Side-chain chemistry of a minibinder against RNA polymerase subunit sigma-24

A surface that mixes oily and charged side chains poses a double problem: a binder must shield the first from water without burying the second unpaired. The site considered here, formed by helices and loops of RNA polymerase subunit sigma-24 from the Parcubacteria group, is such a surface. All structures and binding effects described are computed predictions, and none has been measured.

The target sequence, possibly one domain of the protein: MRRHIRDKTLVLRAKSGDKEAFGQLYDLYISKIYRFIYFKVSSQEEAEDLTSETFLKAWQYINSGSSKKITNFSALLYKIARNSVIDFYRRRSQGEILGEEALFLNEESYEEDLNEKIQVRSEMEGVERNLKKLKDEYREVIILRFIEEFRIGEIAKILDKPQGAVRVLIHRALKSLREEMEETK

The starting 70-residue minibinder: MISEEDRKELEEQMEKLEKAMKEKDPEEIRKELEELKELAEKTNYNGGLALIAIILKANILLEFRKEEKQ

Modelled complex:
């Protein structure tokens, strides 16, 4: 998989002000960032807003004039997304402006083609239900490890934790998930 | 957006993975999971919730089996 080379090239072009290069990065990661955020928030509208904010912040970071090399763009995106969610909940607890009225989310292109045959809705409800019962930190690391399939070192960078702590966290998260799955059976 | 041929391929590959998971054969699960992920990448269908759910289920099954052998 040549994602790092492709992403590195697009990032260098975006640093030069090439908005089309950033648009390609957006197209490559929009669905992945959305699904990561979706499991952390209460509504589709919140997930859409935070996804847009993540890409705006990524663009601003790339164009900040920083000499810092971006060696792993996908890990950077997930770190920004995670921080945006943290900031969202901090703002909500300090001064709740329920002001972002529903942006229409076009979900039809997302799922309709496969739902009817595979009964995906039922399976997704089970996964979502079990994930939502987990401690937030456990849910996050399960998503990063088993949905997004990041390596331990990449997760460590995203979470700002030592690799050993990430391994322990994954172990505890899996134990917790197994217990939740067995309780519902 | 996704062609009917690509959709059919994805559905067939998901069914193969589900069968492997039902039979609890780790080597077959890994094989069918990798083929599904490659097909999803080829068709640019990485964001479907159906796909996410089945990938998560497969990965968790594989991980639980590693823990049972310890």
């Amino acid at each position: 998989m040549r994602r790092h080379i492709r992403d590195k090239t697009l990032v260098l072009r975006a640093k030069s002000g090439d908005k089309e290069a950033f648009g390609q990065l957006y197209d490559l990661y929009i669905s992945k960032i959305y699904r990561f955020i979706y499991f952390k928030v209460s509504s589709q509208e919140e997930a859409e807003d935070l996804t847009s904010e993540t890409f705006l912040k990524a663009w601003q970071y790339i164009n900040s004039g920083s000499s810092k090399k971006i060696t792993n763009f996908s890990a950077l995106l997930y770190k920004i997304a995670r921080n945006s969610v943290i900031d969202f909940y901090r703002r909500r607890s300090q001064g709740e402006i329920l002001g972002e009225e529903a942006l229409f989310l076009n979900e039809e292109s997302y799922e309709e083609d496969l739902n009817e045959k595979i009964q995906v809705r039922s399976e997704m409800e089970g996964v979502e239900r079990n994930l939502k019962k987990l401690k937030d930190e456990y849910r996050e690391v399960i998503i990063l490890r088993f949905i997004e399939e990041f390596r331990i070192g990449e997760i460590a960078k995203i979470l700002d934790k030592p690799q050993g702590a990430v391994r322990v966290l994954i172990h505890r998260a899996l134990k917790s998930l197994r217990e939740e799955m067995e309780e519902t059976k | 957006m996704i062609s009917e041929e690509d959709r059919k391929e994805l559905e067939e590959q998901m069914e193969k993975l589900e069968k492997a998971m039902k039979e609890k054969d780790p080597e077959e699960i890994r094989k069918e999971l990798e083929e599904l992920k490659e097909l999803a990448e080829k068709t640019n269908y990485n964001g479907g919730l159906a796909l996410i759910a089945i990938i998560l289920k497969a990965n968790i099954l594989l991980e639980f089996r590693k823990e049972e052998k310890q």

Each round is compared with the baseline, the best design so far. Substituted residues always belong to the binder, and the partners they contact belong to the target.

Round 1 tests G48N+A53L, in a loop and in helix 3 respectively. Neither old residue has assignable contacts, because the starting design cannot be placed reliably. The result is a large predicted gain, and the pair becomes the baseline. N48 hydrogen-bonds to target E116 and the backbone of I118, while L53 lies against V120, M124 and E128. A polar anchor and added nonpolar bulk plausibly help to fix the pose, though their shares cannot be separated.

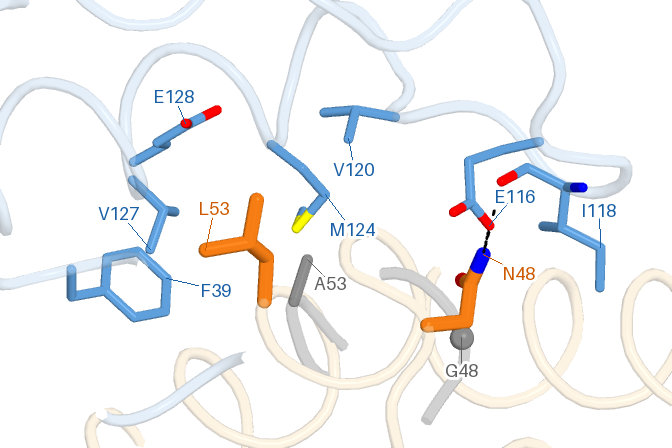
G48N+A53L with target F39, E116, I118, V120, M124 and E128; in all close-ups the old side chain is gray, the new one orange and the target blue. Dashes in these pictures mark polar contacts in a single prediction; a bond that most other predictions lack is treated as absent in the text.

Round 2 introduces I54S+E63R in helix 3, where I54 rests on target M124 and E63 on F146 and L174. This is predicted to impair binding severely. No dependable pose remains. Serine offers the methionine little cover, and arginine reverses a charge on the way to target R178, so either could be responsible.

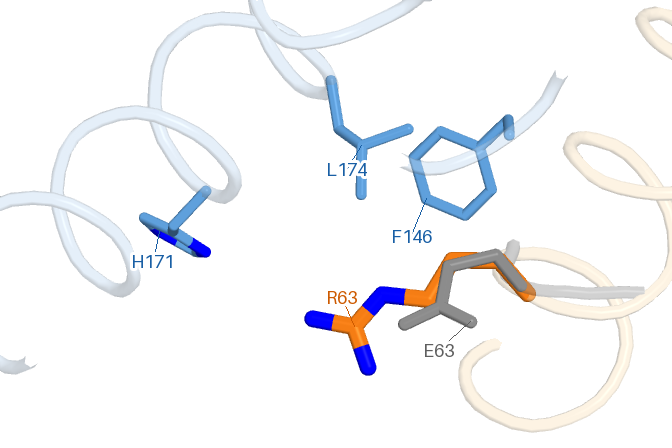
E63R, laid onto the baseline pose, with target F146, H171 and L174.

In round 3, I2W+K57W replaces a loop residue touching target K117 and a helix 3 lysine lying across M124 and V127. The variant is predicted to bind far worse. W2 finds no lasting partner, W57 reaches only what lysine already did, and binder N48 loses its bond to the I118 backbone. The bulky rings may disturb the fit without adding useful contact.

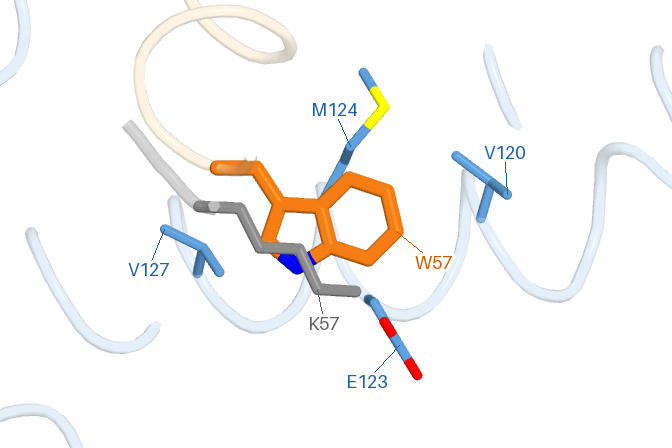
K57W with target V120, E123, M124 and V127.

Round 4, K37N+E67Y, changes two salt-bridging residues: K37 in helix 2 pairs with target E149, and E67 in helix 3 with R178. A large predicted loss follows. N37 only grazes E149, and Y67 has no stable partner. Neutral side chains cannot complement those charges, which probably accounts for the loss, although neither bridge is tested alone.

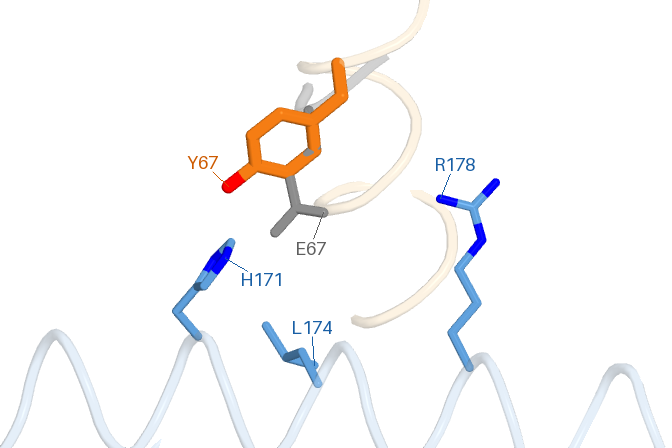
E67Y with target H171, L174 and R178.

Round 5 combines I60Y+E63M in helix 3. Both old residues contact target F146, with I60 also reaching L177 and E63 reaching L174. The pair is predicted to diminish binding sharply. The binder no longer settles in a reliable position. Tyrosine may be too large for the space, or the charge of E63, removed here as in round 2, may matter.

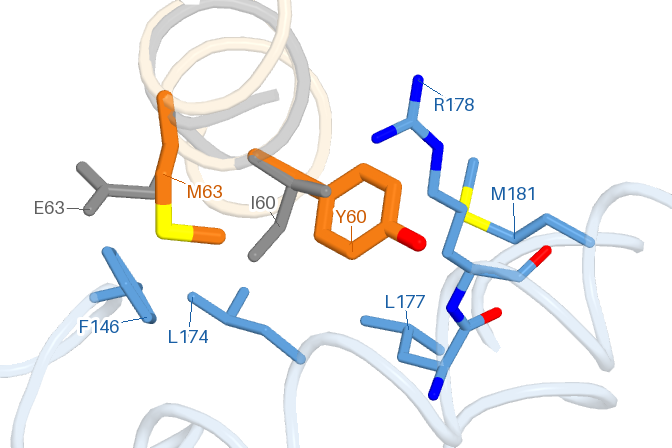
I60Y+E63M, laid onto the baseline pose, with target F146, L174, L177, R178 and M181.

Round 6 applies L53A+K57L to the residues covering target V120, M124, V127 and E128. It is predicted to impair binding greatly. A53 retains only M124, L57 merely brushes M124 and M181, and the binder shifts, breaking the salt bridges from its E15 and E18 to target R121. Shorter side chains probably leave this central patch underfilled.

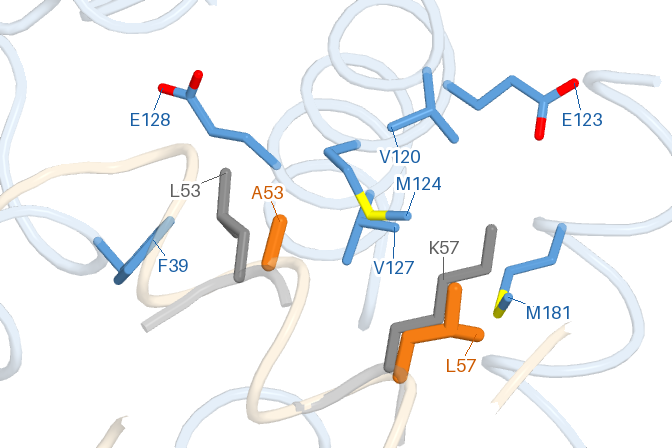
L53A+K57L with target F39, V120, M124, V127, E128 and M181.

Round 7 tests L49P+L53A. L49, at the start of helix 3, contacts target R35, Y38, F39 and V120, and L53 covers the adjoining M124 patch. The predicted loss is large, and no trustworthy pose emerges. The shared L53A suggests a common cause with round 6, but the effect of proline cannot be read from this pair.

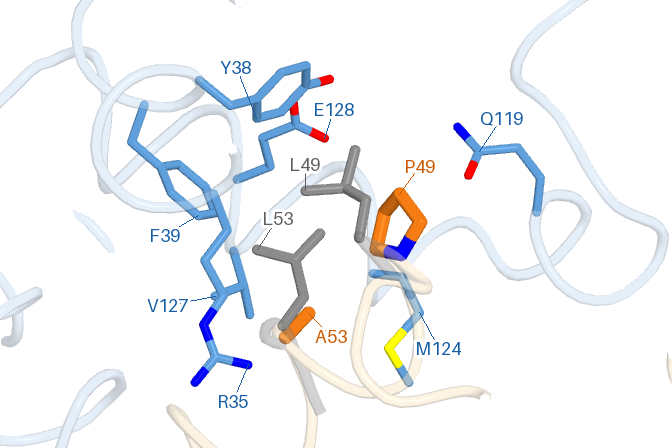
L49P+L53A with target R35, Y38, F39, M124, V127 and E128.

In round 8, N48S+L53A alters the asparagine bonded to target E116 and I118 together with the leucine on V120, M124 and E128. This design is predicted to bind much worse and cannot be positioned with confidence. Serine may be too short to replace the amide. Alanine at 53 has now accompanied heavy losses with three different partners, which implicates the missing leucine.

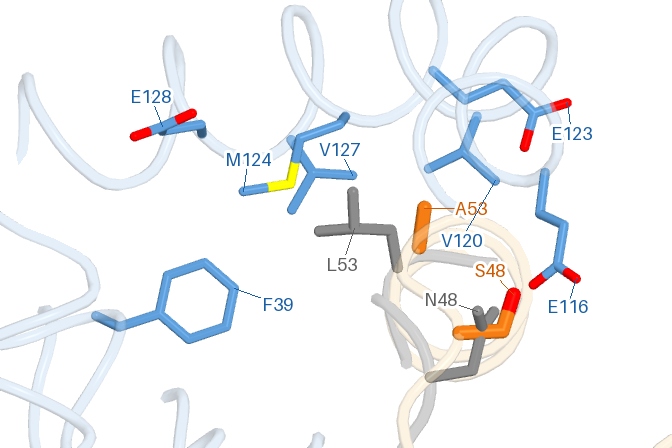
N48S+L53A with target F39, E116, V120, M124, V127 and E128.

Round 9 makes L49F+I52E, where L49 meets the target surface around Y38 and F39, and I52 touches R35 and I147. The outcome is a predicted loss. F49 contacts R35, F39, Y110 and E128. E52 forms salt bridges with K32 and R35, but also sits against nonpolar I147 and near negative E148. Desolvation and repulsion may outweigh the new ion pairs.

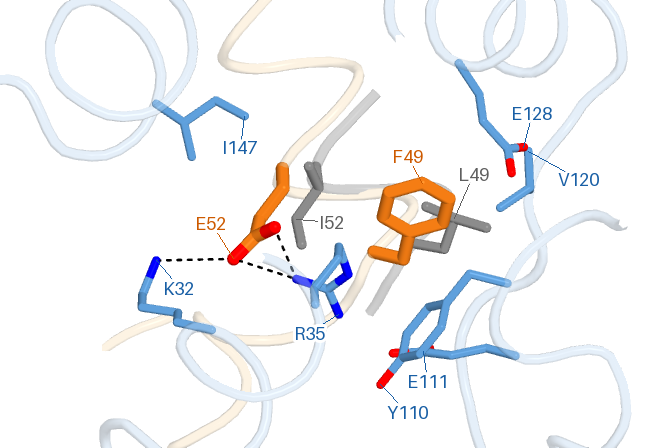
L49F+I52E with target K32, R35, Y110, E128 and I147.

Round 10 tests L51I+I54Y in helix 3. L51 has no persistent target contact, and I54 rests on M124. The pair is predicted to improve binding and is carried forward. I51 just reaches I118, and Y54 stays on M124. An aromatic ring may suit methionine well, but the contacts change too little to explain the gain.

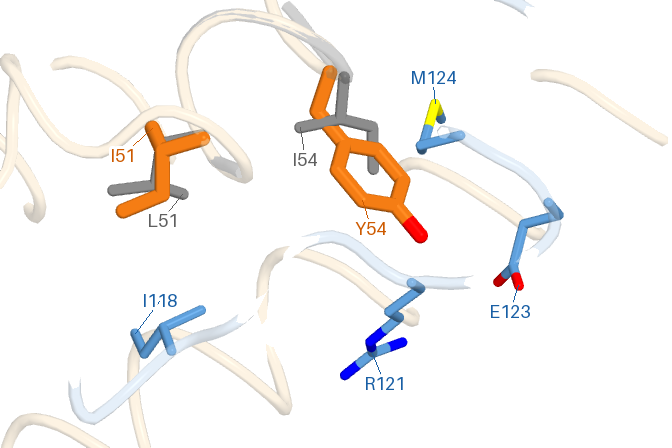
L51I+I54Y with target I118, R121, E123 and M124.

Round 11, A50T+E67D, changes a helix 3 alanine against target V120 and the glutamate paired with R178. It is predicted to diminish binding. T50 touches I118 and hydrogen-bonds to the backbone of Q119 and V120, but D67 scarcely reaches R178. Aspartate keeps the charge yet is one carbon shorter, so the lost bridge is a plausible cause, consistent with round 4.

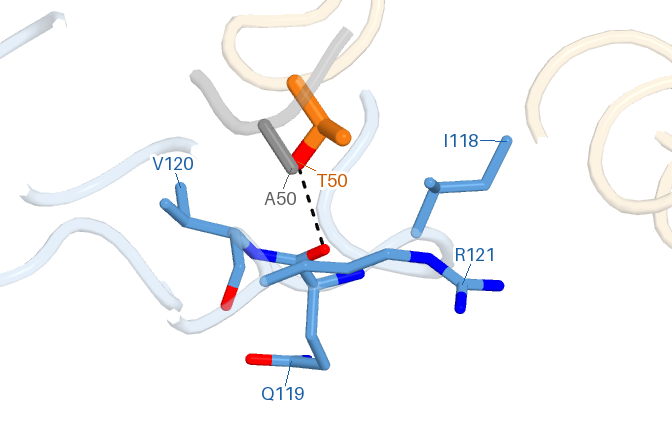
A50T with target I118, Q119, V120 and R121.

Round 12 introduces E11A+L56D. E11 in helix 1 leans on target I118, and L56 in helix 3 on L131 and I147. The variant is predicted to bind far worse, with no reliable pose. Burying a carboxylate between hydrocarbon side chains is costly, making L56D the likelier culprit, though E11A may contribute.

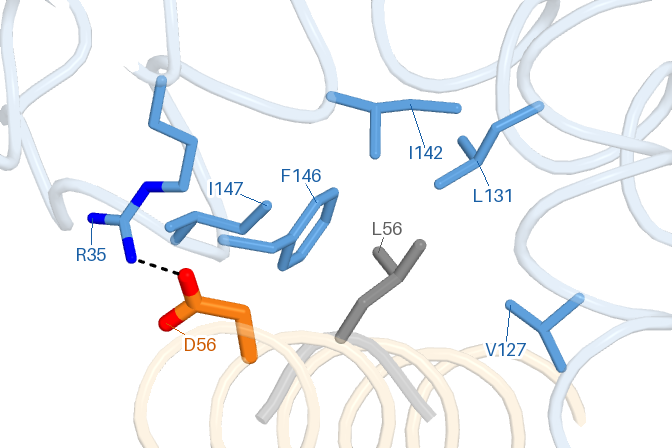
L56D with target V127, L131, I142, F146 and I147.

Round 13 examines Y45Q+N59I. Loop residue Y45 lies on target I118, while N59 in helix 3 touches F146 and hydrogen-bonds to its backbone and to E149. The predicted loss is substantial. Q45 hardly meets I118, and I59 keeps the F146 contact without the hydrogen bonds. Giving up both an aromatic cover and a polar anchor probably loosens two separate parts of the interface.

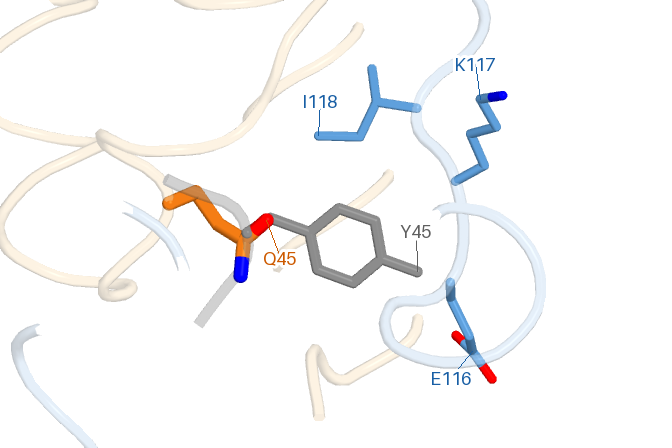
Y45Q with target E116, K117 and I118.

Round 14 tests L49P+I52A. In the current baseline, L49 touches target Y38, F39 and V120, and I52 touches R35, F39 and I147. The pair is predicted to boost binding and becomes the new baseline. P49 lies against Y34 and Y38, A52 keeps F39 and I147, and binder L53 now reaches F39. Proline is well tolerated in a helix's first turn, and smaller side chains may allow a closer approach. The loss in round 7 therefore probably owes more to L53A.

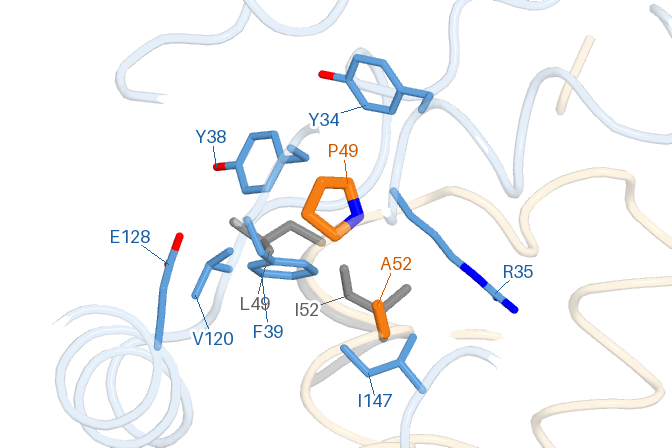
L49P+I52A with target Y34, R35, Y38, F39 and I147.

Round 15 makes R7Q+N59T. R7 in helix 1 contacts target K117, and N59 bonds to the F146 backbone and E149. The change is predicted to impair binding strongly. Q7 has no consistent partner, T59 touches F146 without hydrogen bonding, and binder K37 lies less closely against E149. Together with round 13, this suggests that a branched side chain at 59 cannot stand in for the amide.

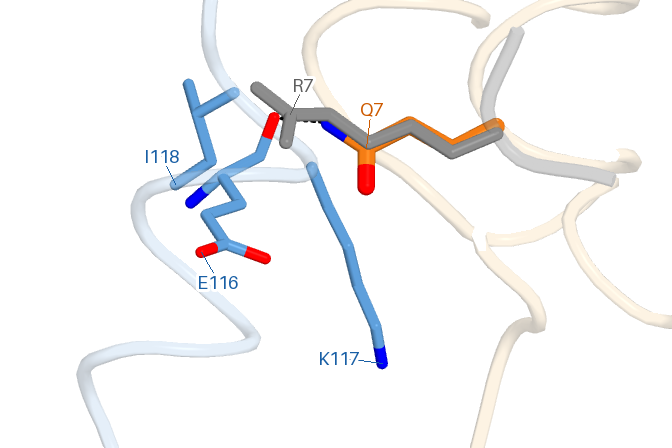
R7Q with target E116, K117 and I118.

In round 16, A50S+L56I modifies the alanine now against target I118 and V120 and the leucine on L131 and I147. The design is predicted to bind worse. S50 only skims its partners, whereas I56 keeps both and adds I142. Isoleucine's branching may fit the helix less well, but the contacts do not establish a cause.

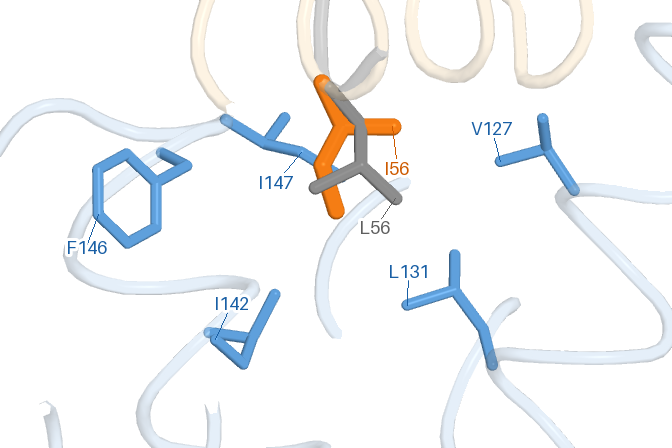
L56I with target V127, L131, I142, F146 and I147.

Round 17 tests P49W+K57Q, replacing the proline on target Y34 and Y38 and the lysine on M124 and V127. Predicted binding is essentially unchanged, so the baseline stays. W49 spreads across R35, F39, Y110, L131 and I147 and hydrogen-bonds to E128, but binder A52 and L53 lose F39, so the ring may simply trade one set of contacts for another. Q57 keeps both partners, suggesting that a long, flexible chain matters more there than charge.

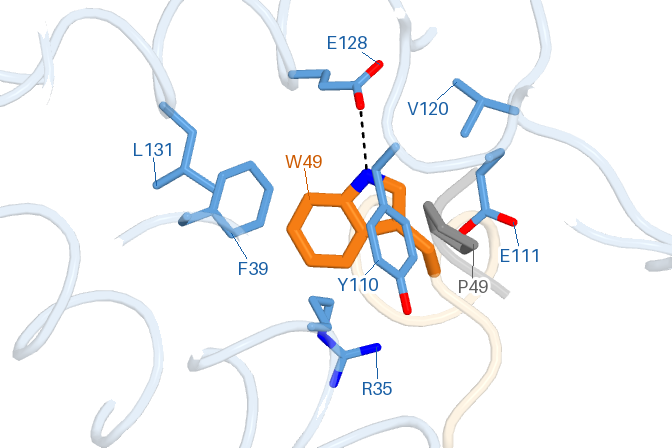
P49W with target R35, F39, Y110, E128 and L131.

Round 18 introduces M1L+A50N. Terminal M1 only brushes target E111 and E116, and A50 lies on I118 and V120. There is no appreciable predicted change, and neither substitution is kept. L1 makes no lasting contact, while N50 lightly touches I118, Q119, V120 and M124. Position 50 apparently tolerates a polar residue, which points toward the accompanying substitutions in rounds 11 and 16.

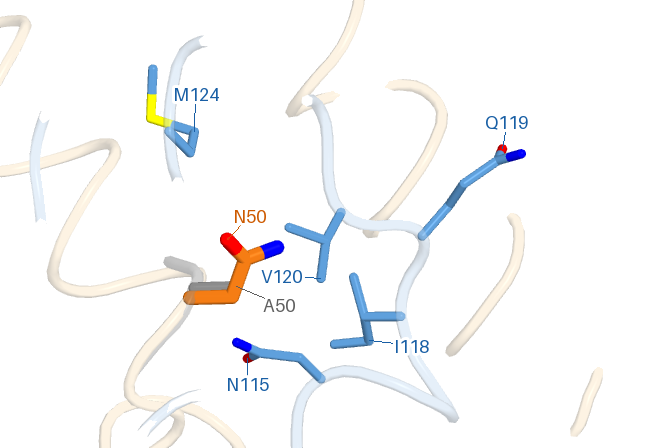
A50N with target N115, I118, Q119, V120 and M124.

The best design overall comes from round 14 and carries G48N+L49P+L51I+I52A+A53L+I54Y. It has a confidently modelled interface and is predicted to bind far better than the start.

Its sequence: MISEEDRKELEEQMEKLEKAMKEKDPEEIRKELEELKELAEKTNYNGNPAIALYILKANILLEFRKEEKQ

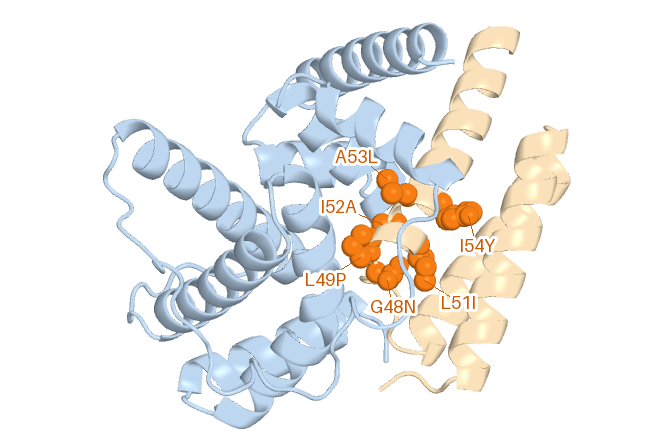
The final complex, with the target pale blue, the binder pale orange and side chains that differ from the start as orange spheres.

Because substitutions come in pairs, the preferences of single positions remain inferences. The predictions favor a largely nonpolar face on binder helix 3: leucine at 53 against target F39, V120 and M124, leucine at 56 against L131 and I147, and isoleucine at 60 against F146 and L177. Around target M124 they favor a large side chain such as tyrosine at 54 and a long, flexible one such as lysine or glutamine at 57. Proline at 49 with alanine at 52 suits the target's Y34, Y38 and F39, although 49 also accommodates tryptophan.

Around this core, the predictions favor polar groups with the right reach: binder N48 to the target I118 backbone, N59 to the F146 backbone and E149, K37 to E149, and E67 to R178. They also favor keeping binder Y45 over target I118 and E63 beside F146 and L174. They disfavor alanine at 53, serine at 54, acidic residues at 52 or 56, large rings at 57 or 60, and replacements that shorten or neutralize the polar anchors. Extra contacts alone are a poor guide to predicted binding on this target.